Biochemist: The target is a CRISPR-associated protein from Carboxydothermus: MKILISPLGISPGLLYSALYHVKPDFLFCLTSEKGKEKLPEIMEKAGYKGGYSVFIVDDPFTSFHETEVVWKSLKDLLVSDAEIVVNITGGTTALQYLVQKTAERLESQGFSVKTVALIDRRSRGEQENNPYVSGEILYL

The starting binder is a nanobody, numbered sequentially along its chain: DVQLVESGGGLVQPGGSLRLSCAASESILSNNIMAWYRQGPGEQRELVAVILPDDETSYADSVKGRFTISRDNAKNMVYLLMSNLRPEDTAVYYCNRLGMEPWGQGTQVTVSS

This is the structural model for those sequences.
């Protein structure tokens, strides 16, 4: 089972690209209430039909301290042979910190973890006008 | 709303076997990752087994080789065959789509000498 762990901010394009390239069986998405509103459209545009769970942080700008609460939510999704892909791009700095700390903890517990970055080289205006363009994926 | 009803729990001796059943109210199994969870007294709920739409399965290390998840899409049923049961397998067992709420009532499994 392949699990994608990803932040989602107000810009939908990087999560779209992650779903497009990674093609996971399950999405674990860290976001805000406002970010969550975009998720159905992102999944539809990516043709994503897999399962998903959403972790809503209290404040996407200051939620650095929520690492243990994120972990408790994620543990309910883990089987011993899960393959984990962590997207470290998109969302706020706090959301990116949470996914990176989660990746470190998963690795320390022996899970197969791959960290990826999604890149869209277009201008911010082009990304806002047409967010659903597959970018580049870098495995780190 | 899709309803999932667990059954087949009971009292068994160590080394015994049980088959749990999960009945879905709708035809959802072919498009969802289905899972069994368990929660012991005073413990956190833990994921026990998953079955993907393509019938690929995965297990928690604590049950690997003893438990088998399966499904029958025509009957809208998911099963958990538990063998070589141990006292630490005592829990309420829940069936759900992976990561989804709400949880059903569950079915109690008690393994006692």
């Amino acid at each position: 089972m392949k699990i994608l762990i990803s932040p989602l901010g107000i810009s939908p394009g990087l999560l779209y690209s992650a779903l497009y390239h990674v093609k996971p069986d399950f999405l674990f998405c860290l976001t805000s209430e406002k970010g969550k509103e975009k998720l159905p459209e992102i999944m539809e545009k990516a043709g994503y039909k897999g399962g998903y769970s959403v972790f809503i942080v209290d404040d996407p700008f200051t939620s650095f301290h929520e690492t243990e609460v994120v972990w408790k939510s994620l543990k309910d999704l883990l089987v011993s042979d899960a393959e984990i892909v962590v997207n470290i791009t998109g969302g706020t700095t706090a959301l990116q910190y949470l996914v990176q700390k989660t990746a470190e903890r998963l690795e320390s517990q022996g899970f197969s973890v791959k960290t990826v970055a999604l890149i869209d080289r277009r201008s911010r205006g082009e990304q806002e006008n047409n967010p659903y363009v597959s970018g580049e994926i870098l495995y780190l | 709303d899709v309803q999932l009803v667990e059954s087949g729990g009971g009292l068994v001796q160590p080394g015994g076997s049980l088959r749990l059943s999960c009945a879905a109210s709708e035809s959802i199994l072919s498009n969802n990752i289905m899972a069994w969870y368990r929660q012991g007294p005073g413990e956190q709920r833990e994921l026990v087994a998953v079955i993907l739409p393509d019938d690929e399965t995965s297990y928690a290390d604590s049950v690997k080789g003893r438990f088998t998840i399966s499904r029958d899409n025509a009957k809208n049923m998911v099963y958990l065959l538990m063998s070589n049961l141990r006292p630490e397998d005592t829990a309420v067992y829940y069936c759900n789509r992976l990561g989804m709420e709400p949880w059903g009532q569950g079915t109690q499994v008690t393994v006692s000498s």

Structural biologist: Every structure and binding outcome here is a computed prediction, with no assay behind it.

Biochemist: Binder N31 grazes target K49, while binder S58 rests on target V79 and hydrogen-bonds to D81. With N31->G/S58->Y, would binding get stronger?

Structural biologist: Yes, it is predicted to, and this mutant becomes the template for further swaps. G31 still grazes K49. Y58 gives up D81 but lies against target M1 and V79 and hydrogen-bonds to M1's backbone, while binder L47 loses target L78. The ring plausibly covers more hydrophobic surface, though this pair alone cannot assign credit.

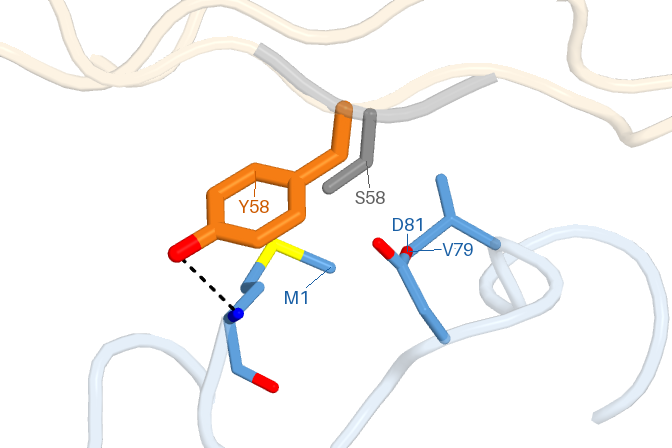
S58->Y beside target M1, V79 and D81, with the old side chain gray, the new one orange and target residues blue. Throughout, dashed lines are the polar contacts of just the one model drawn; the text counts only contacts that most of the models share.

Biochemist: Binder Y59 skims target V79, S80 and D81, and binder G99 skims target L77. Does Y59->F/G99->F weaken binding?

Structural biologist: Yes, predicted binding falls sharply, and no reliable pose emerges. A ring may not fit where glycine sits, but either swap could be responsible.

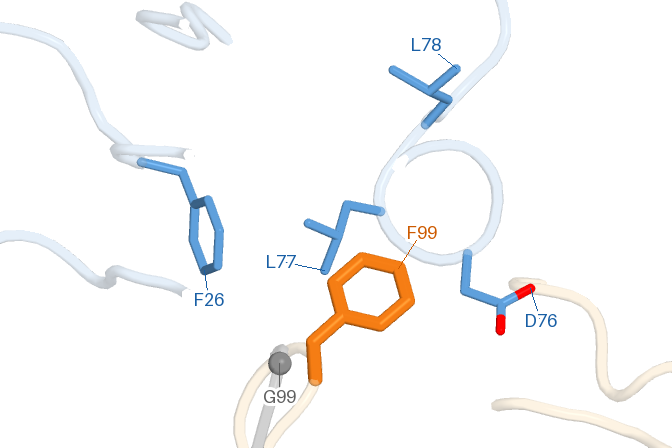
G99->F overlaid on the template's pose, with target F26, D76, L77 and L78.

Biochemist: Binder I33 leans on target D25, and binder L52 on target M1 and D25. Is I33->F/L52->T a stronger binder than the template?

Structural biologist: No, it is predicted to be far weaker, with no dependable placement. Enlarging one side chain while shortening its neighbor may spoil the fit around D25.

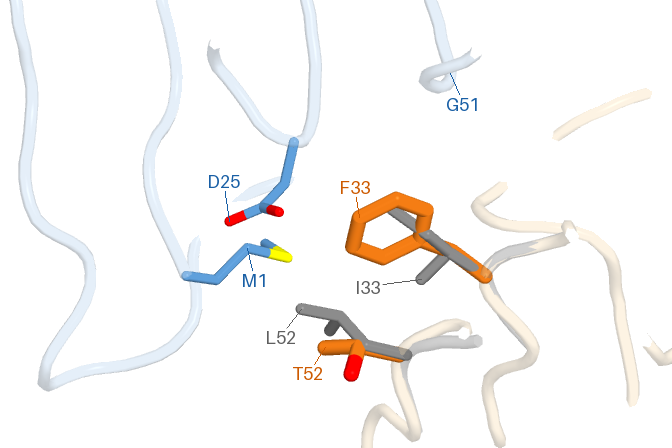
I33->F/L52->T overlaid on the template's pose, with target M1, D25 and G51.

Biochemist: Binder L98 nestles against target M1, F26 and L77. L98->Y: good idea or bad idea for binding?

Structural biologist: Bad idea; computed binding drops steeply, and the pose is uncertain. That hydrophobic patch probably suits leucine better than a longer, rigid ring with a polar tip.

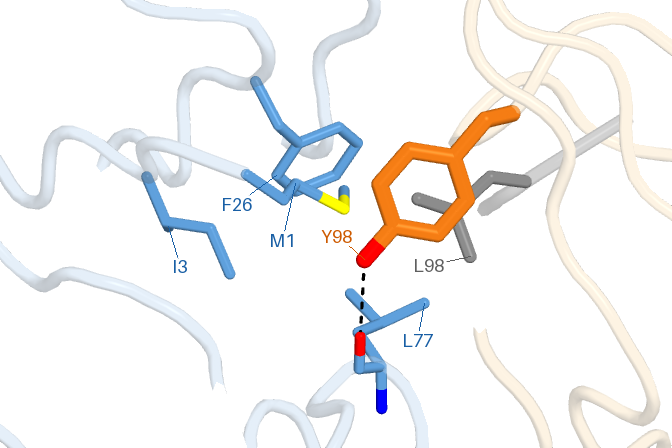
L98->Y with target M1, I3, F26 and L77.

Biochemist: Binder Y58 covers target M1 and V79, and L98 has that same patch. If the binder carried Y58->S/L98->I, would binding strengthen?

Structural biologist: No, it is expected to weaken greatly, leaving no trustworthy pose. Serine removes the ring, and isoleucine branches nearer the backbone than leucine, so both sites may lose packing.

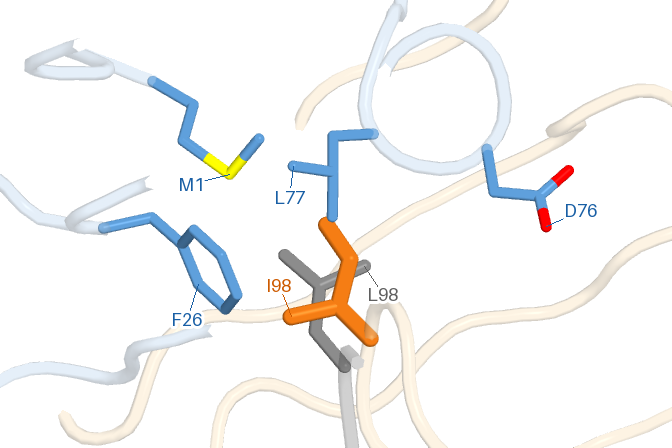
L98->I with target M1, F26, D76 and L77.

Biochemist: Does Y58->D, replacing the binder's ring on target M1 and V79, weaken binding?

Structural biologist: Yes, severely in the prediction, and no convincing complex forms. Aspartate likely sacrifices the packing while bringing negative charge near target D81.

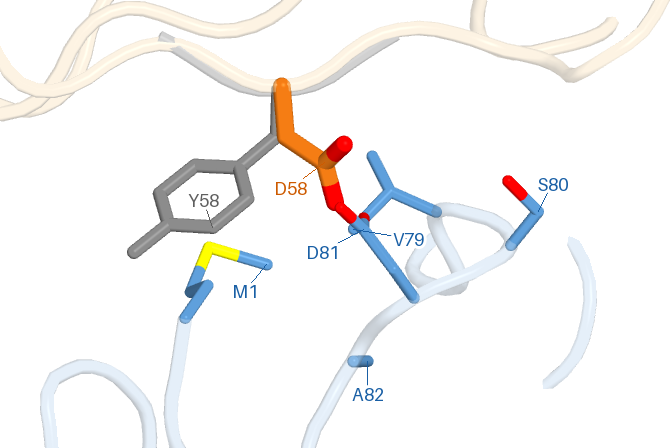
Y58->D overlaid on the template's pose, with target M1, V79, S80, D81 and A82.

Biochemist: Binder L52 sits against target M1 and D25. Is the L52->Y mutant stronger than the template?

Structural biologist: No, it is modelled as much weaker. Its contacts cannot be read with confidence, but tyrosine may be too bulky there.

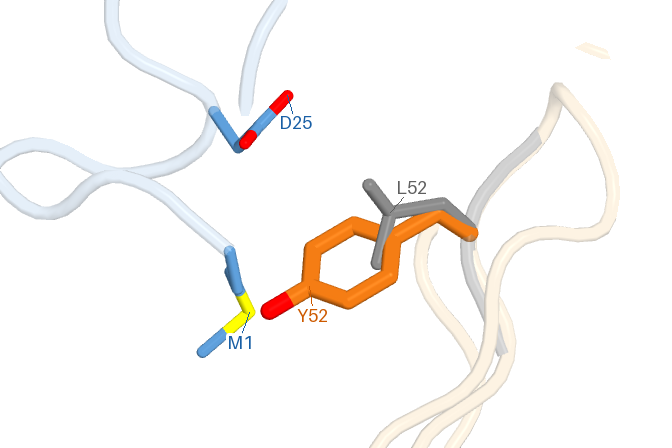
L52->Y overlaid on the template's pose, with target M1 and D25.

Biochemist: Binder Y58 has its packing and its hydrogen bond to target M1. Y58->S alone: good idea or bad?

Structural biologist: Bad; predicted binding drops. Serine keeps target V79 and regains the bond to D81, but loses M1. Binder I33 picks up target M1, and binder L47 regains target L78, apparently without making up the difference. This isolates tyrosine as a contributor.

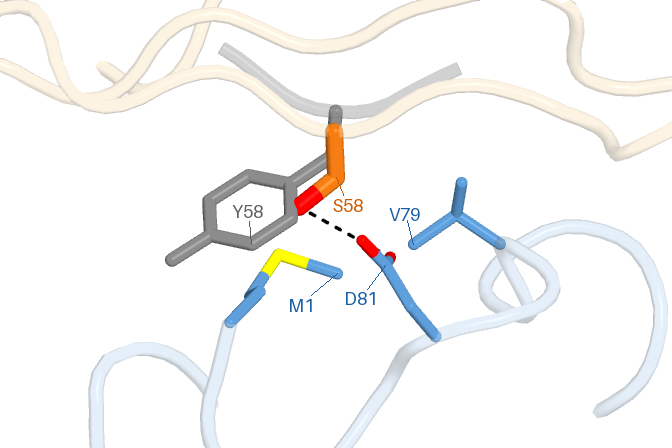
Y58->S with target M1, V79 and D81.

Biochemist: Binder M100, in CDR3, makes no lasting contact with the target. Would M100->G make binding stronger?

Structural biologist: Yes, much stronger by prediction, and this becomes the template. G100 has no lasting contact either, though binder L47 regains target L78. The contacts do not explain so large a gain; perhaps glycine lets the loop settle more comfortably.

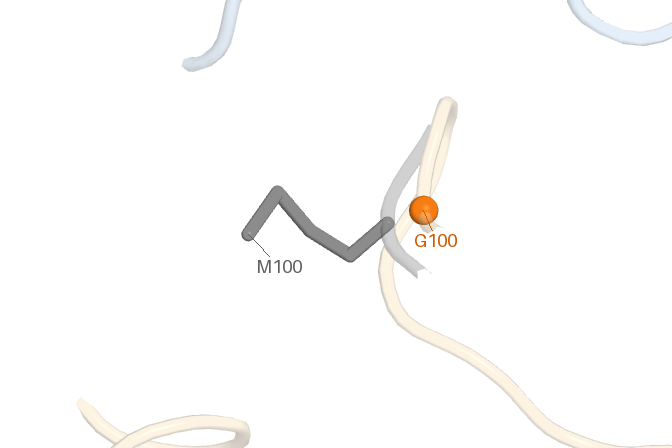
M100->G, with no target residue close enough to draw.

Biochemist: Binder Y59 now brushes target V79 and S80, and binder G99 brushes target F26, S53 and L77. Does Y59->K/G99->N weaken binding?

Structural biologist: Yes, the computed loss is large, with no clear pose. Position 99 may need glycine's small size or backbone freedom, although the lysine could also be at fault.

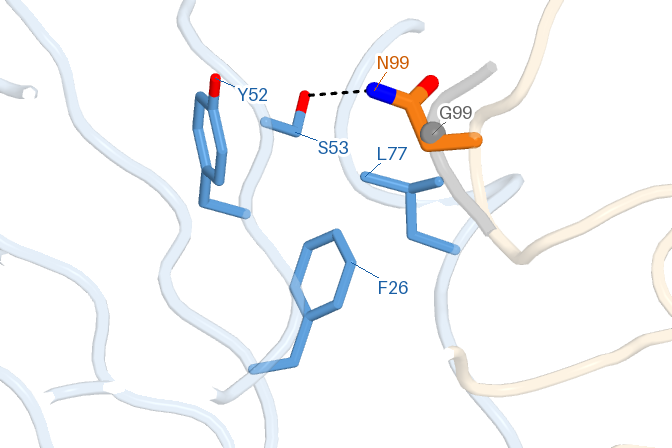
G99->N with target F26, Y52, S53 and L77.

Biochemist: In this template, binder Y58 still holds target M1 and V79. Is Y58->S the stronger binder here?

Structural biologist: No, it is again predicted to be weaker. Serine contacts target V79 and hydrogen-bonds to D81, and the backbone of binder Y59 gains a bond to target S80. However, the ring's M1 contacts vanish, as does a salt bridge from binder K64 to target D81, and those losses seem to matter more.

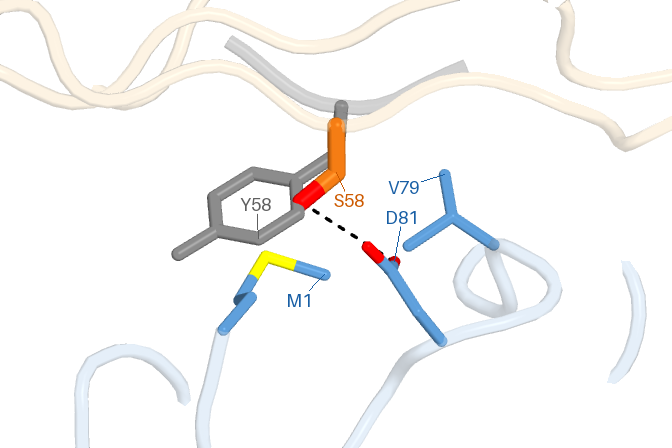
Y58->S with target M1, V79 and D81.

Biochemist: Binder L52 meets target M1 and D25, while binder G99 just reaches target F26, S53 and L77. L52->Y/G99->L: good idea or bad?

Structural biologist: Bad; modelled binding plunges, without a credible pose. Crowding is plausible at both sites, but L52->Y does great harm alone in the previous template, so the leucine's share is unknown.

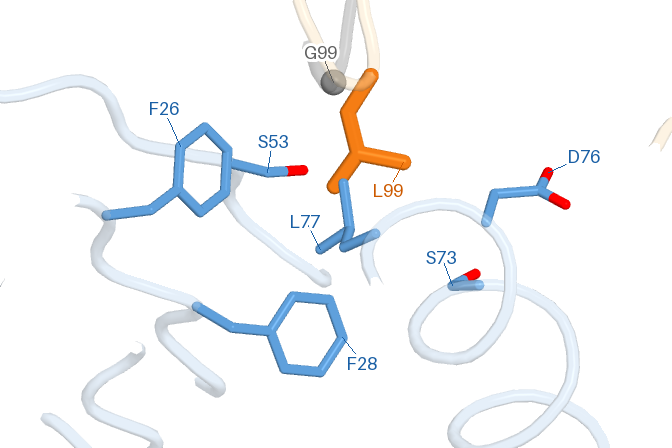
G99->L overlaid on the template's pose, with target F26, F28, S53, S73, D76 and L77.

Biochemist: Binder I33, in CDR1, now rests on target D25 and F26. With I33->F alone, would binding get stronger?

Structural biologist: No, it is predicted to weaken sharply. Phenylalanine keeps both contacts and adds target M1 and G51, but binder L52 loses M1 and D25, and binder L47 loses target L78. The ring appears to win its contacts by displacing those of other residues.

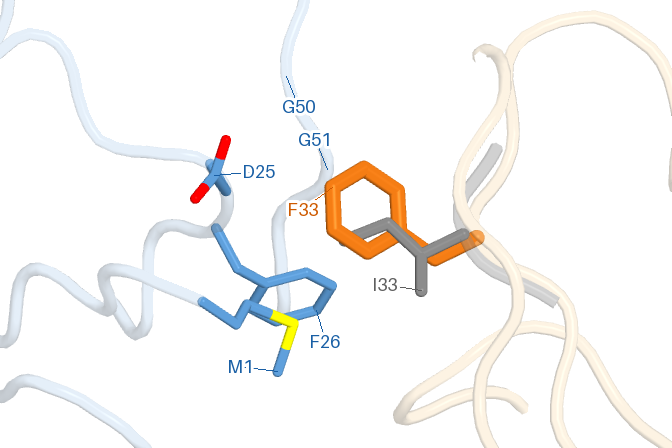
I33->F with target M1, D25, F26, G50 and G51.

Biochemist: Binder L52 and Y58 share target M1, and also touch target D25 and V79 respectively. Does L52->T/Y58->S weaken binding?

Structural biologist: Yes, greatly, according to the prediction. T52 has no stable contact, S58 touches V79 and bonds to target D81, and binder K64 loses its salt bridge. Both shortened CDR2 side chains let go of M1, which may explain the size of the loss.

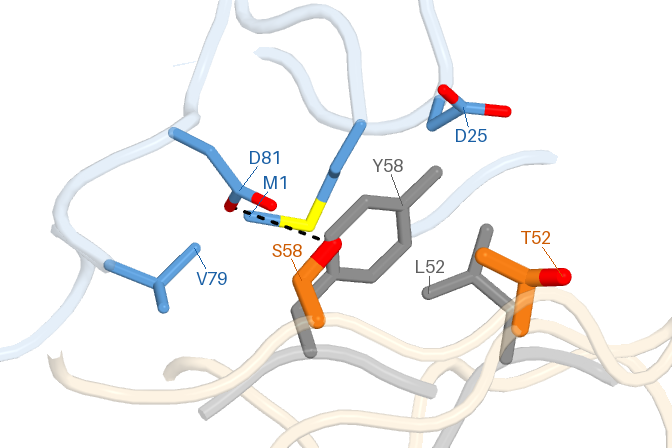
L52->T/Y58->S with target M1, D25, V79 and D81.

Biochemist: Binder Y58 bonds to target M1's backbone, and binder Y59 lightly touches target V79 and S80. Is Y58->F/Y59->S stronger than the template?

Structural biologist: No, it is computed to be weaker. F58 still lies on M1 and V79 but lacks the hydrogen bond, and S59 grazes target S80 and D81. That suggests the hydroxyl at 58 matters, though the swap at 59 may contribute.

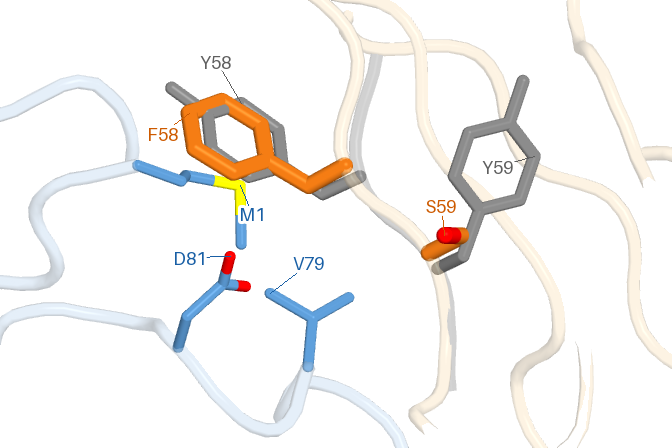
Y58->F/Y59->S with target M1, V79 and D81.

Biochemist: Binder L98 presses on target M1, F26 and L77, with binder G99 at the edge of that patch. L98->V/G99->D: good idea or bad?

Structural biologist: Bad; expected binding falls a long way, and the pose is unresolved. Valine may be too short, and aspartate puts a charge beside hydrophobic residues, but their effects cannot be separated.

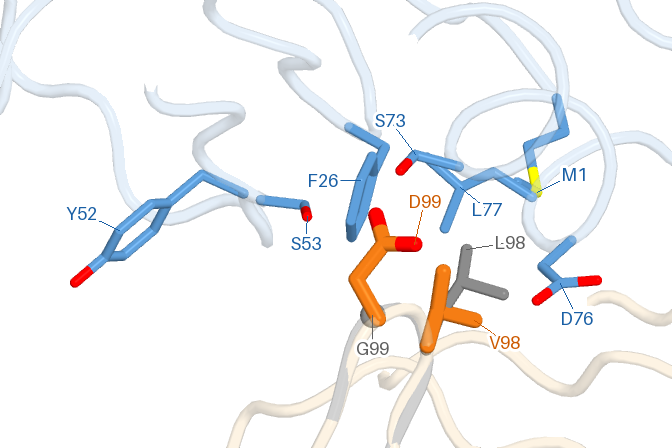
L98->V/G99->D overlaid on the template's pose, with target M1, F26, Y52, S53, S73, D76 and L77.

Biochemist: Which design comes out best overall?

Structural biologist: The one carrying N31->G/S58->Y/M100->G. It is predicted to bind far better than the start, with moderate confidence in its interface: DVQLVESGGGLVQPGGSLRLSCAASESILSGNIMAWYRQGPGEQRELVAVILPDDETYYADSVKGRFTISRDNAKNMVYLLMSNLRPEDTAVYYCNRLGGEPWGQGTQVTVSS

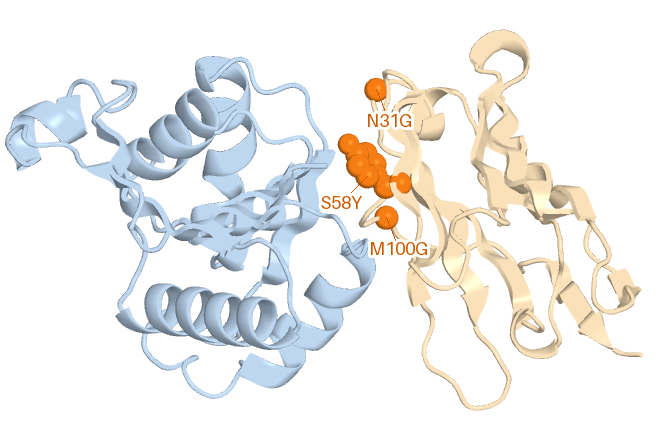
The final complex, with the target pale blue, the binder pale orange and side chains that differ from the start as orange spheres.

Biochemist: So what does this target want from a binder?

Structural biologist: The predictions favor closely fitted hydrophobic side chains. On the binder, L98 meets target M1, F26 and L77; I33 meets target D25 and F26; and L52 meets target M1 and D25. Tyrosine is preferred at binder 58, where it both covers target M1 and V79 and bonds to M1's backbone. Binder L47 and V50 together cover target L77 to V79.

Polar framework contacts surround these, though no swap tests them. Binder Y37, Q44 and D61 hydrogen-bond to target D76, K75 and S80 respectively, and binder K64 pairs with target D81.

In CDR3, the predictions favor glycine at 100 and, less certainly, at 99, which only ever changes alongside another position. They argue against aromatic bulk at binder 33, 52 or 98, serine or aspartate at 58, and probably shorter or differently branched replacements for the leucines at 52 and 98.